Substitutions in a minibinder against a bacterial DUF427 protein

The target is a bacterial DUF427 domain-containing protein.

Target sequence: MSSIMIKMKYDDSVLLQAGDSQIQVIEGNYYVHPDLINLDRFEVSDRIYNCPVKGKCLWVDLNTELGWINDICWVYPQPKEAYQHIAGWFGFYPSHKNYKIKGHL

Starting binder sequence: QPRRPGRLTLREVLMRTLRERYRRIEAAKAAGDEAELRELLSGASPKDLRMIRLMERADRAAGRPPGDSARRAQ

Folding the sequences together gives this model.
């Protein structure tokens, strides 16, 4: 059974764990199912990115005991038609200074 | 950490986005704009479409015009 785990580097806590059906890999980035995200831990960044291919992207900041981590992941709530399959899914870089991704697909 | 002044929670922004999509869908229907309607529906997740149907039912049940819940969500 394929799964990944996203763990915070500062305290080794688990941000989320996603099974095979809850992951999509698009252009080298992990997209995880929205049900895995506790929306109350996030605020929207002031940074608004309009991807010419995918549409409006929201960068989001994570609330932690040690402070807010800016721009930790992103979401396309209403992507362009060709990318409707990631509507509402949360994008994560495979490598990041604040988290690590463990596991495989 | 406490919420930061001047920032919106992700929940608030996603709900605003959803209500705005509901308003646009109802406007496209009223205008007969099939291309816009198709674009709006194809870009929405099944969960979002269920929530939009609930908003429409609530407006109808309350005797409000279609799309009104989006305008009252402040």
């Amino acid at each position: 059974m394929s799964s990944i785990m996203i763990k915070m580097k500062y305290d080794d806590s688990v941000l989320l764990q996603a099974g095979d059906s809850q992951i999509q890999v698009i252009e080298g980035n992990y997209y995880v199912h929205p049900d895995l995200i506790n929306l109350d831990r996030f605020e929207v960044s002031d940074r608004i990115y309009n991807c010419p291919v995918k549409g409006k992207c929201l960068w989001v900041d994570l609330n932690t005991e040690l402070g807010w981590i800016n721009d930790i992941c992103w979401v396309y709530p209403q992507p362009k038609e060709a990318y409707q399959h990631i509507a509402g899914w949360f994008g994560f870089y495979p490598s990041h200074k604040n988290y690590k991704i463990k596991g495989h697909l | 950490q406490p919420r930061r002044p001047g920032r919106l929670t992700l929940r608030e922004v996603l709900m605003r986005t959803l209500r705005e999509r509901y308003r646009r869908i109802e406007a496209a229907k009223a205008a007969g704009d099939e291309a816009e309607l198709r674009e709006l529906l194809s870009g929405a997740s099944p969960k979002d479409l269920r929530m939009i149907r609930l908003m429409e039912r609530a407006d109808r049940a309350a005797g409000r015009p279609p799309g009104d819940s989006a305008r009252r969500a402040q």

All structures and binding effects described here are predicted by computation, and none has been measured.

The first mutant changes Q to S at position 1 of the binder, and predicted binding is essentially unchanged. In the N-terminal loop, glutamine lies against target G67 and W68 and hydrogen bonds to the backbone of E65. Serine trades these contacts for hydrogen bonds to the target backbone at T64 and G67, while keeping a main-chain bond to N63. The exchange appears even, and the parent sequence, meaning the best design so far, keeps Q1.

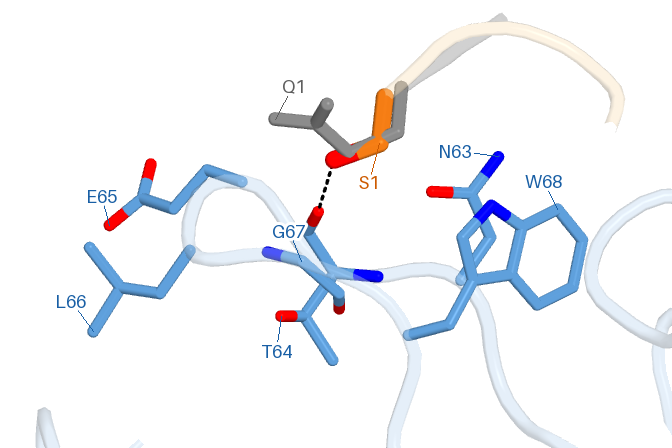
Q to S at position 1, with the old side chain in gray, the new one in orange, and target residues N63 through W68 in blue. Each close-up shows one of several predicted models, with close polar atoms joined by dashes; the text goes by what most predictions agree on, which may be fewer bonds.

Changing T to M at position 17 and G to S at position 43 gives a better predicted binder. In helix 1, methionine keeps threonine's contacts with target P77 and Q78 and also reaches L58. In helix 2, serine only grazes the target, as glycine does, but neighboring binder A44 gains a backbone hydrogen bond to target Q84. The longer nonpolar side chain plausibly covers more hydrophobic surface, although either substitution could be responsible. Both enter the parent sequence.

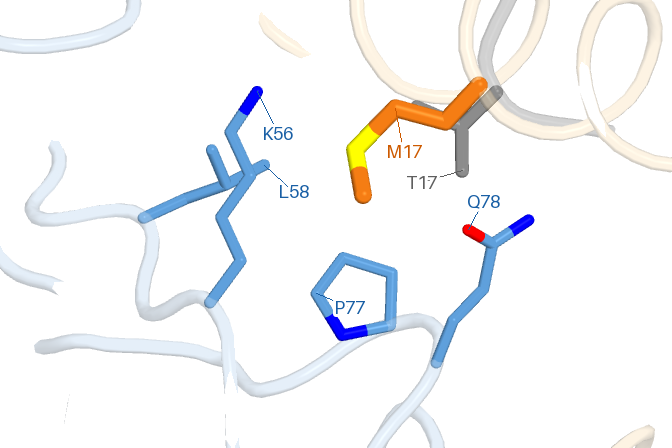
T to M at position 17, beside target K56, L58, P77 and Q78.

A mutant with L to F at position 14 and M to F at position 17 underperforms in silico. Binder F14 adds target V75 and F90 to leucine's contacts with L39 and P77, but binder F17 loses target L58 and the hydrogen bond to Q78. Binder L10, V13 and R21 also lose contact with target V44, L58 and Q78, respectively. The rings may keep helix 1 from seating closely.

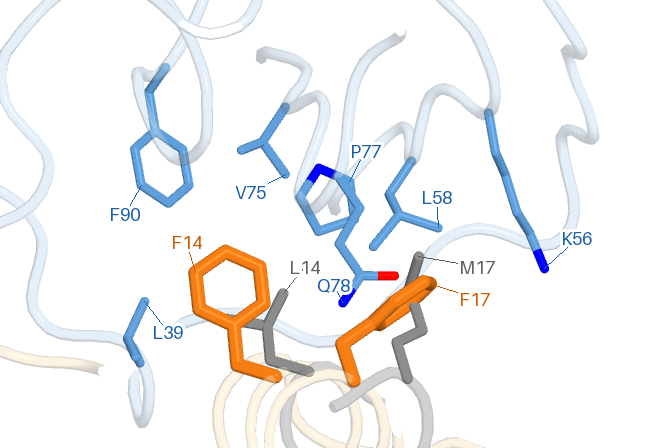
L to F at position 14 and M to F at position 17, with target L39, L58, V75, P77, Q78 and F90.

Substituting E to R at position 26 leaves predicted binding about the same. Neither residue at this helix 1 site touches the target consistently, which probably explains why reversing the charge matters so little. Binder S45 gains a contact with target A87 without evident benefit, and the parent sequence keeps E26.

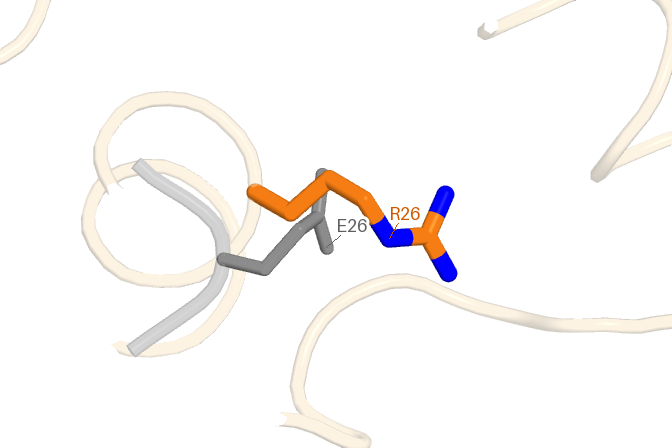
E to R at position 26, with no target residue near enough to be drawn.

The substitution L to K at position 10 is predicted to impair binding severely. This helix 1 leucine sits among target L39, F42, V44, V60 and F90, and its backbone hydrogen bonds to that of F42. With lysine, the binder cannot be placed reliably on the target. The likely reason is the cost of burying a charge in a hydrophobic pocket.

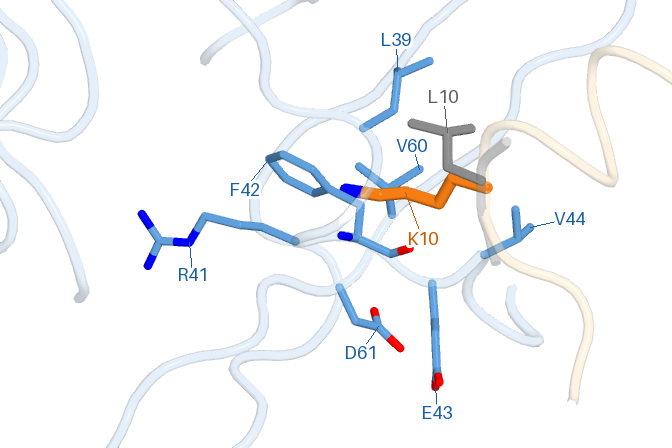
L to K at position 10, overlaid on the parent's pose among target L39, F42, V44 and V60.

Changing R to M at position 21 is predicted to stabilize the complex. Both side chains rest against target Q78 from helix 1, so the new contacts arise elsewhere: binder S43 meets target Q78, and binder S45 meets target A87. A smaller, uncharged residue may let that segment settle closer, though the A87 contact also appears in the position 26 mutant without helping. M21 joins the parent sequence.

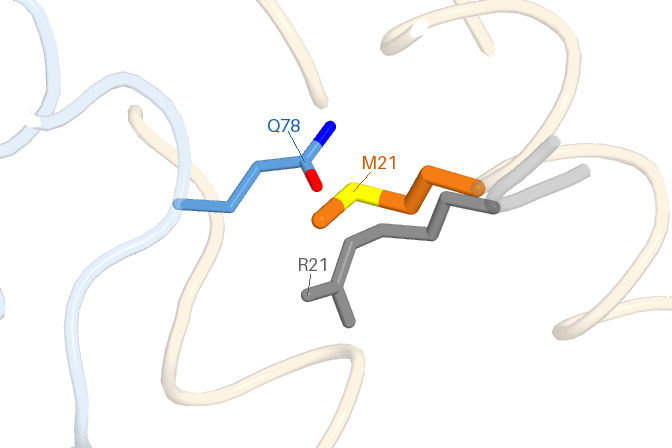
R to M at position 21, next to target Q78.

The next mutant combines R to K at position 4, R to L at position 11 and L to Y at position 41, and it is a much poorer predicted binder. It has no dependable bound structure. In the parent sequence, R4 forms salt bridges with target E43 and D61, lies against W68 and hydrogen bonds to N70. Binder R11 pairs with target D40, and the backbone of binder L41 bonds to target Q84. Lysine lacks arginine's broad, flat hydrogen-bonding group, and leucine cannot form a salt bridge, but the effects cannot be separated.

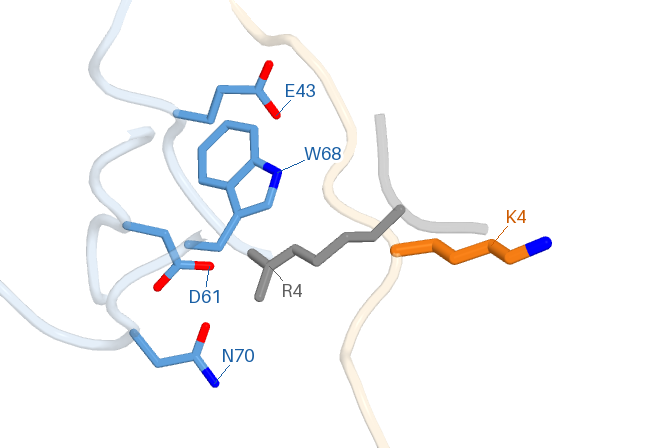
R to K at position 4, with target E43, D61, W68 and N70.

Together, R to A at position 7, L to N at position 8 and S to G at position 45 are predicted to destabilize the complex greatly. The binding mode becomes uncertain. Alanine cannot reproduce the salt bridges from binder R7 to target D46 and D61, which is one plausible cause. The other substitutions could disturb the backbone pairing of binder L8 with target V44 and the contact of binder S45 with target A87.

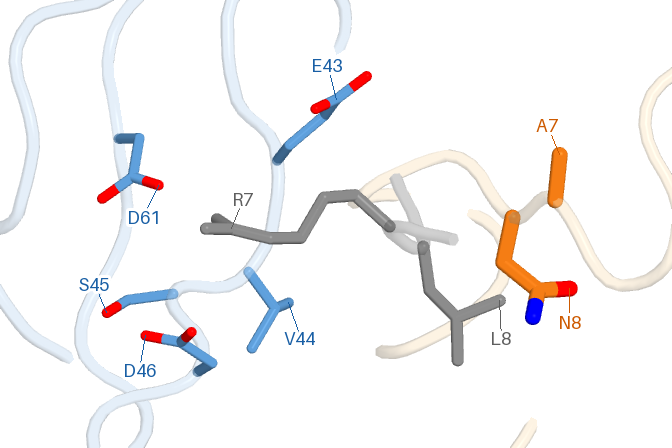
R to A at position 7 and L to N at position 8, overlaid on the parent's pose near target E43, V44, D46 and D61.

A mutant carrying M to V at position 17 and S to G at position 43 is a poorer predicted binder. Valine still touches target P77 and Q78 but loses L58 and the hydrogen bond to Q78, while glycine gives up serine's contact with Q78. Binder L14 also parts from target P77, and binder S45 from target A87. This fits a need for reach at position 17, though the return to glycine may contribute.

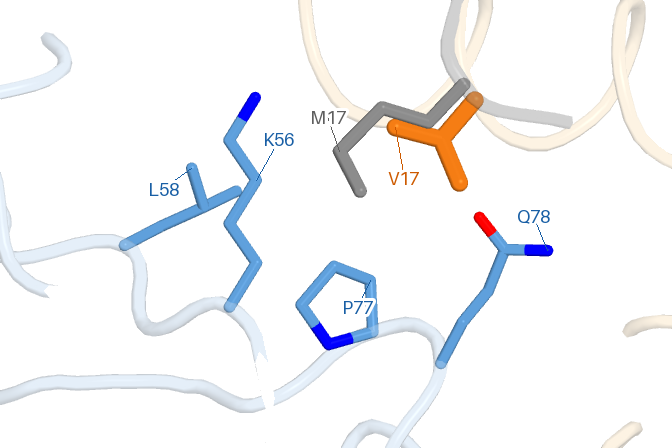
M to V at position 17, beside target K56, L58, P77 and Q78.

With L to M at position 8 and L to G at position 10, the design underperforms by a wide margin in silico. No trustworthy arrangement of the complex emerges. Binder L8 holds target V44 through its backbone, which methionine could in principle also do. Suspicion therefore falls on glycine, which would empty the hydrophobic pocket and could loosen helix 1.

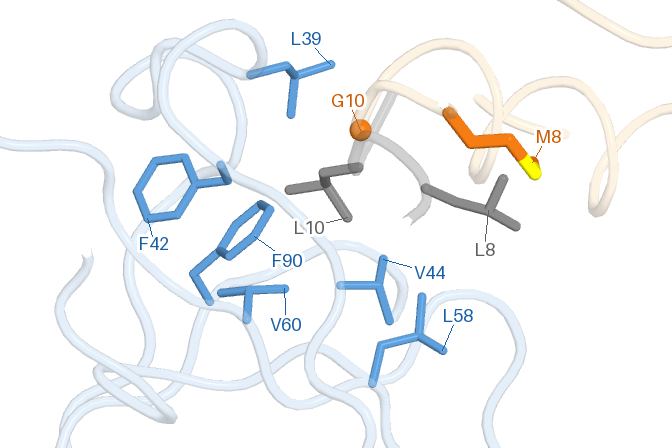
L to M at position 8 and L to G at position 10, overlaid on the parent's pose with target L39, F42, V44, V60 and F90.

Combining R to L at position 4, L to N at position 14 and M to Q at position 17 is predicted to impair binding sharply. The mutant has no well-defined position on the target, so only the old contacts offer clues. Leucine removes the charge facing target E43 and D61, while polar amides replace the nonpolar side chains covering target L39, L58 and P77. Any of these mismatches could matter.

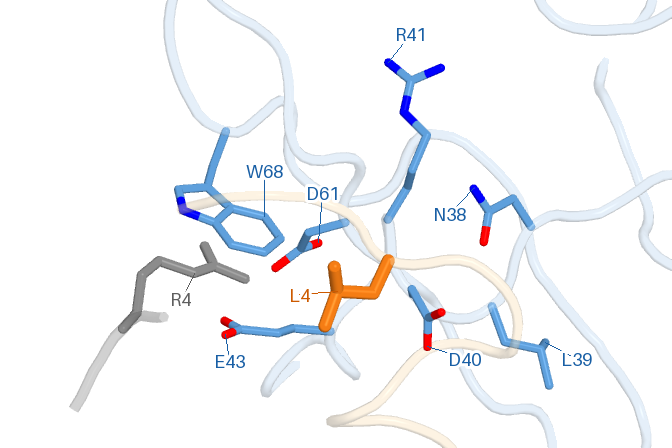
R to L at position 4, overlaid on the parent's pose near target E43, D61 and W68.

The mutant with R to K at position 3, R to Y at position 4 and M to T at position 17 is a far poorer predicted binder. Its placement is also unresolved. In the parent sequence, R3 and R4 both form salt bridges to target E43, and tyrosine has no charge to offer there. Threonine also restores the residue that falls short of target L58 in the starting design. The losses may add together.

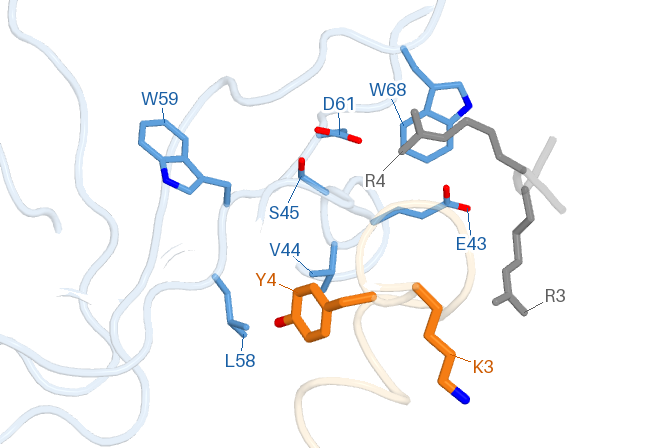
R to K at position 3 and R to Y at position 4, overlaid on the parent's pose near target E43, D61 and W68.

Changing L to I at position 10 and A to D at position 44 is predicted to destabilize the complex markedly, leaving no reliable bound model. Isoleucine is hydrophobic but branches nearer the backbone, so it may fit the leucine pocket badly. Alternatively, aspartate may bring an unwelcome charge to the loop that bonds to target Q84.

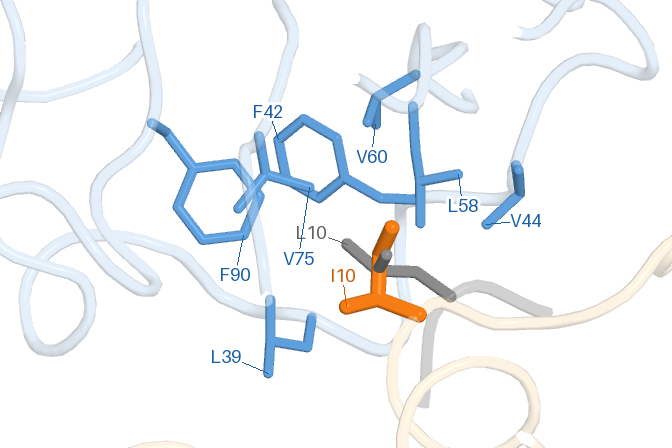
L to I at position 10, among target L39, F42, V44, V60 and F90.

A mutant with R to K at position 4, L to T at position 14 and M to A at position 21 strongly underperforms in silico. Its contacts cannot be assigned with confidence. The shorter residues at 14 and 21 would offer less surface to target L39, P77 and Q78. Lysine at 4 again accompanies a large loss, suggesting that charge alone may not suffice, although neither mutant isolates it.

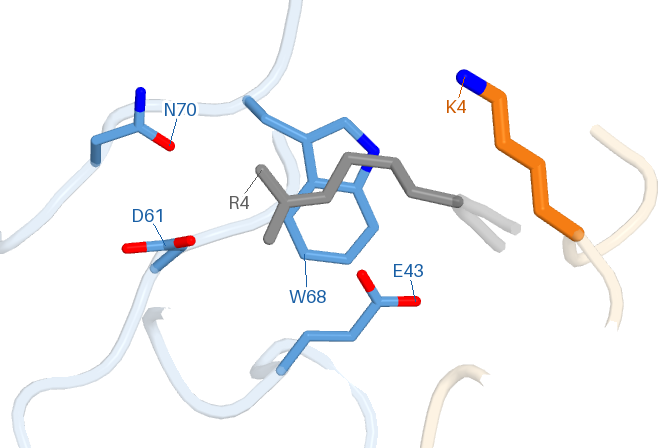
R to K at position 4, overlaid on the parent's pose with target E43, D61, W68 and N70.

Substituting R to A at position 3 and V to F at position 13 yields a much poorer predicted binder. Alanine loses the salt bridge and only brushes target E43. Phenylalanine meets the same target residues as valine, V44 and L58, while binder S43 and S45 lose their contacts with target Q78 and A87. The lost charge, the added bulk or both may be responsible.

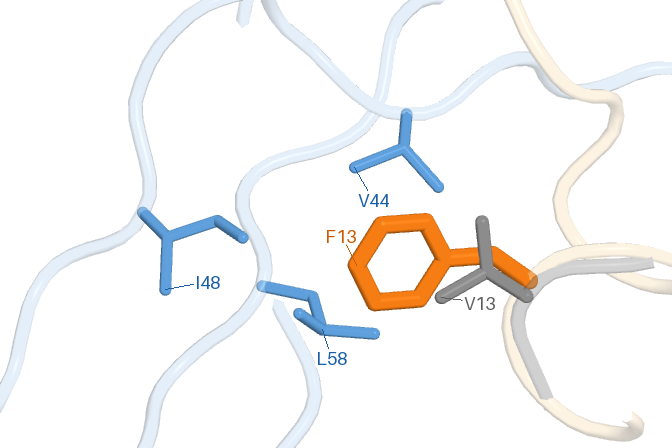
V to F at position 13, with target V44, I48 and L58.

The combination of Q to L at position 1, R to L at position 7 and R to W at position 11 is predicted to impair binding greatly. No convincing bound arrangement is found. Since position 1 tolerates serine, the likelier cause is the removal of arginines that pair with target D46, D61 and D40, acidic residues that hydrophobic side chains cannot complement.

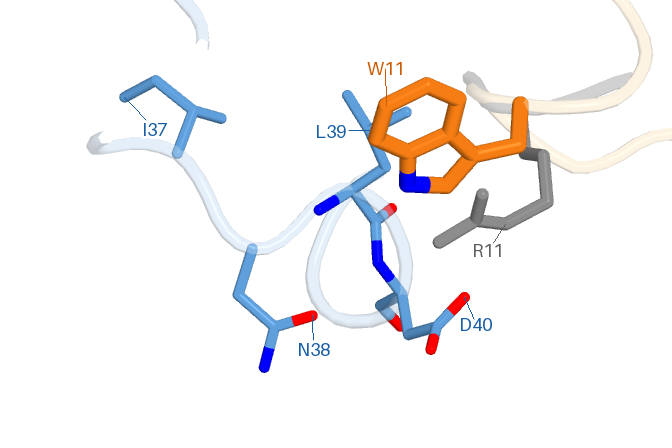
R to W at position 11, overlaid on the parent's pose beside target I37, N38, L39 and D40.

Changing P to K at position 2 is neutral in silico. Both residues hydrogen bond to target W68 through the binder's backbone, so the side chain seems to matter little. The parent sequence keeps P2.

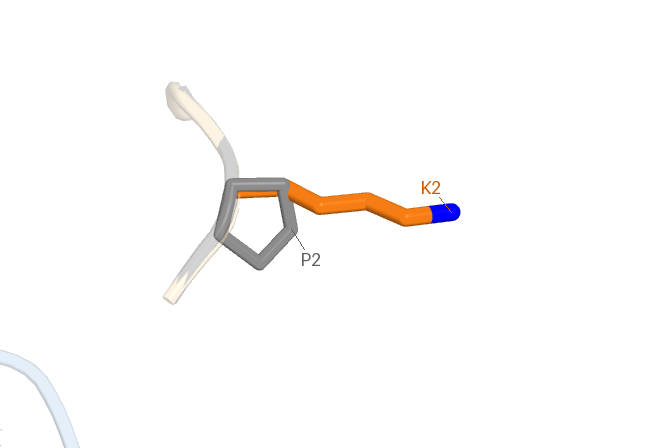
P to K at position 2, with no target residue close enough to appear.

A mutant with E to R at position 39, A to L at position 44 and D to E at position 68 outperforms the parent sequence in silico. Leucine keeps alanine's backbone hydrogen bond to target Q84, while binder positions 39 in helix 2 and 68 in helix 4 make no lasting target contact before or after. The contacts do not explain the gain. All three substitutions are carried forward.

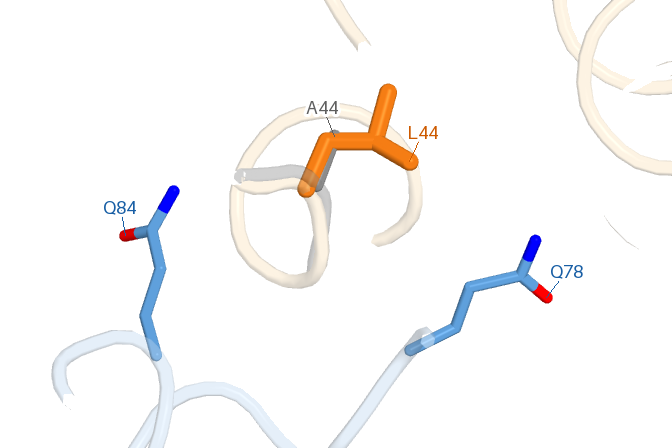
A to L at position 44, near target Q78 and Q84.

Changing R to K at position 3 and M to I at position 17 is predicted to destabilize the complex severely. Lysine scarcely reaches target E43 and forms no salt bridge, while isoleucine loses target L58 and the hydrogen bond to Q78. In helix 2, binder L41 and S42 lose their backbone bonds to target Q84, and S42 leaves target E81. Even conservative substitutions can apparently unsettle other parts of an interface, and neither is kept.

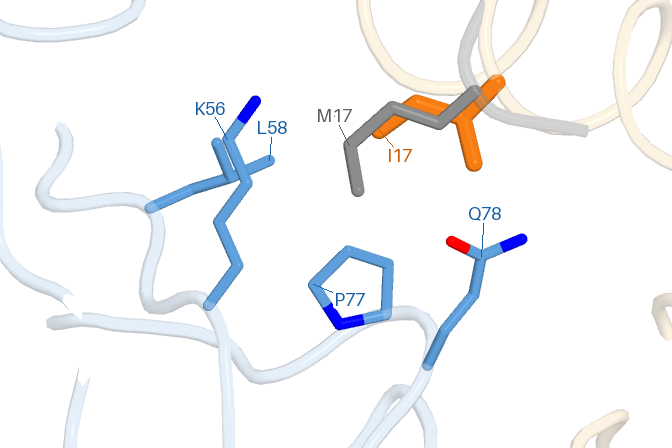
M to I at position 17, beside target K56, L58, P77 and Q78.

The best design overall carries T to M at position 17, R to M at position 21, E to R at position 39, G to S at position 43, A to L at position 44 and D to E at position 68. It is a far better predicted binder than the starting design, with a confidently modelled interface.

Final binder sequence: QPRRPGRLTLREVLMRMLREMYRRIEAAKAAGDEAELRRLLSSLSPKDLRMIRLMERADRAAGRPPGESARRAQ

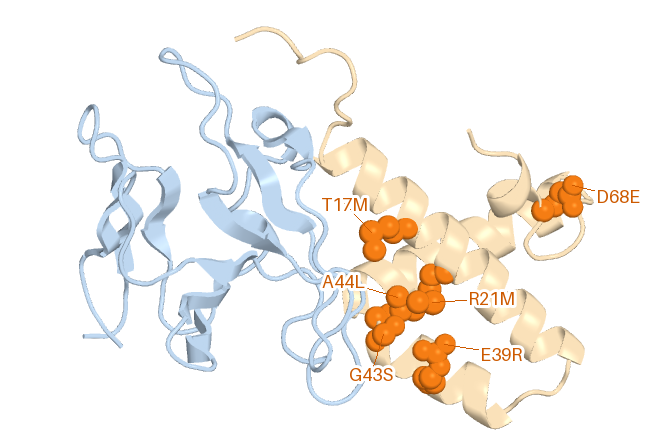
The whole final complex, with the target in pale blue, the binder in pale orange, and side chains that differ from the start as orange spheres.

Against this target, the predictions favor a hydrophobic face on helix 1. Binder L10 fills the pocket formed by target L39, F42, V44, V60 and F90, with binder V13 and L14 alongside. Methionine is favored at 21, near target Q78, where its benefit is seen alone. It is also favored at 17, where it is the only residue tried that reaches target L58, although every substitution there comes with others.

The predictions also favor arginines at binder positions 3, 4, 7 and 11, facing the acidic target residues D40, E43, D46 and D61. Every mutant that replaces one fares far worse in silico, even with lysine, but none tests such a replacement alone. Binder L8 adds backbone pairing with target V44, and binder residues 41 to 45 form a further patch around target Q84, largely through backbone hydrogen bonds and small serine side chains. Binder positions 1, 2 and 26 tolerate the single substitutions tried.

The clearest thing to avoid, according to the predictions, is a charged residue such as lysine at position 10. With less certainty, they also argue against shrinking or reshaping that leucine, placing aromatic rings at 13, 14 or 17, using polar residues at 14, using polar or beta-branched residues at 17, and giving up the arginines that face the target's acidic surface.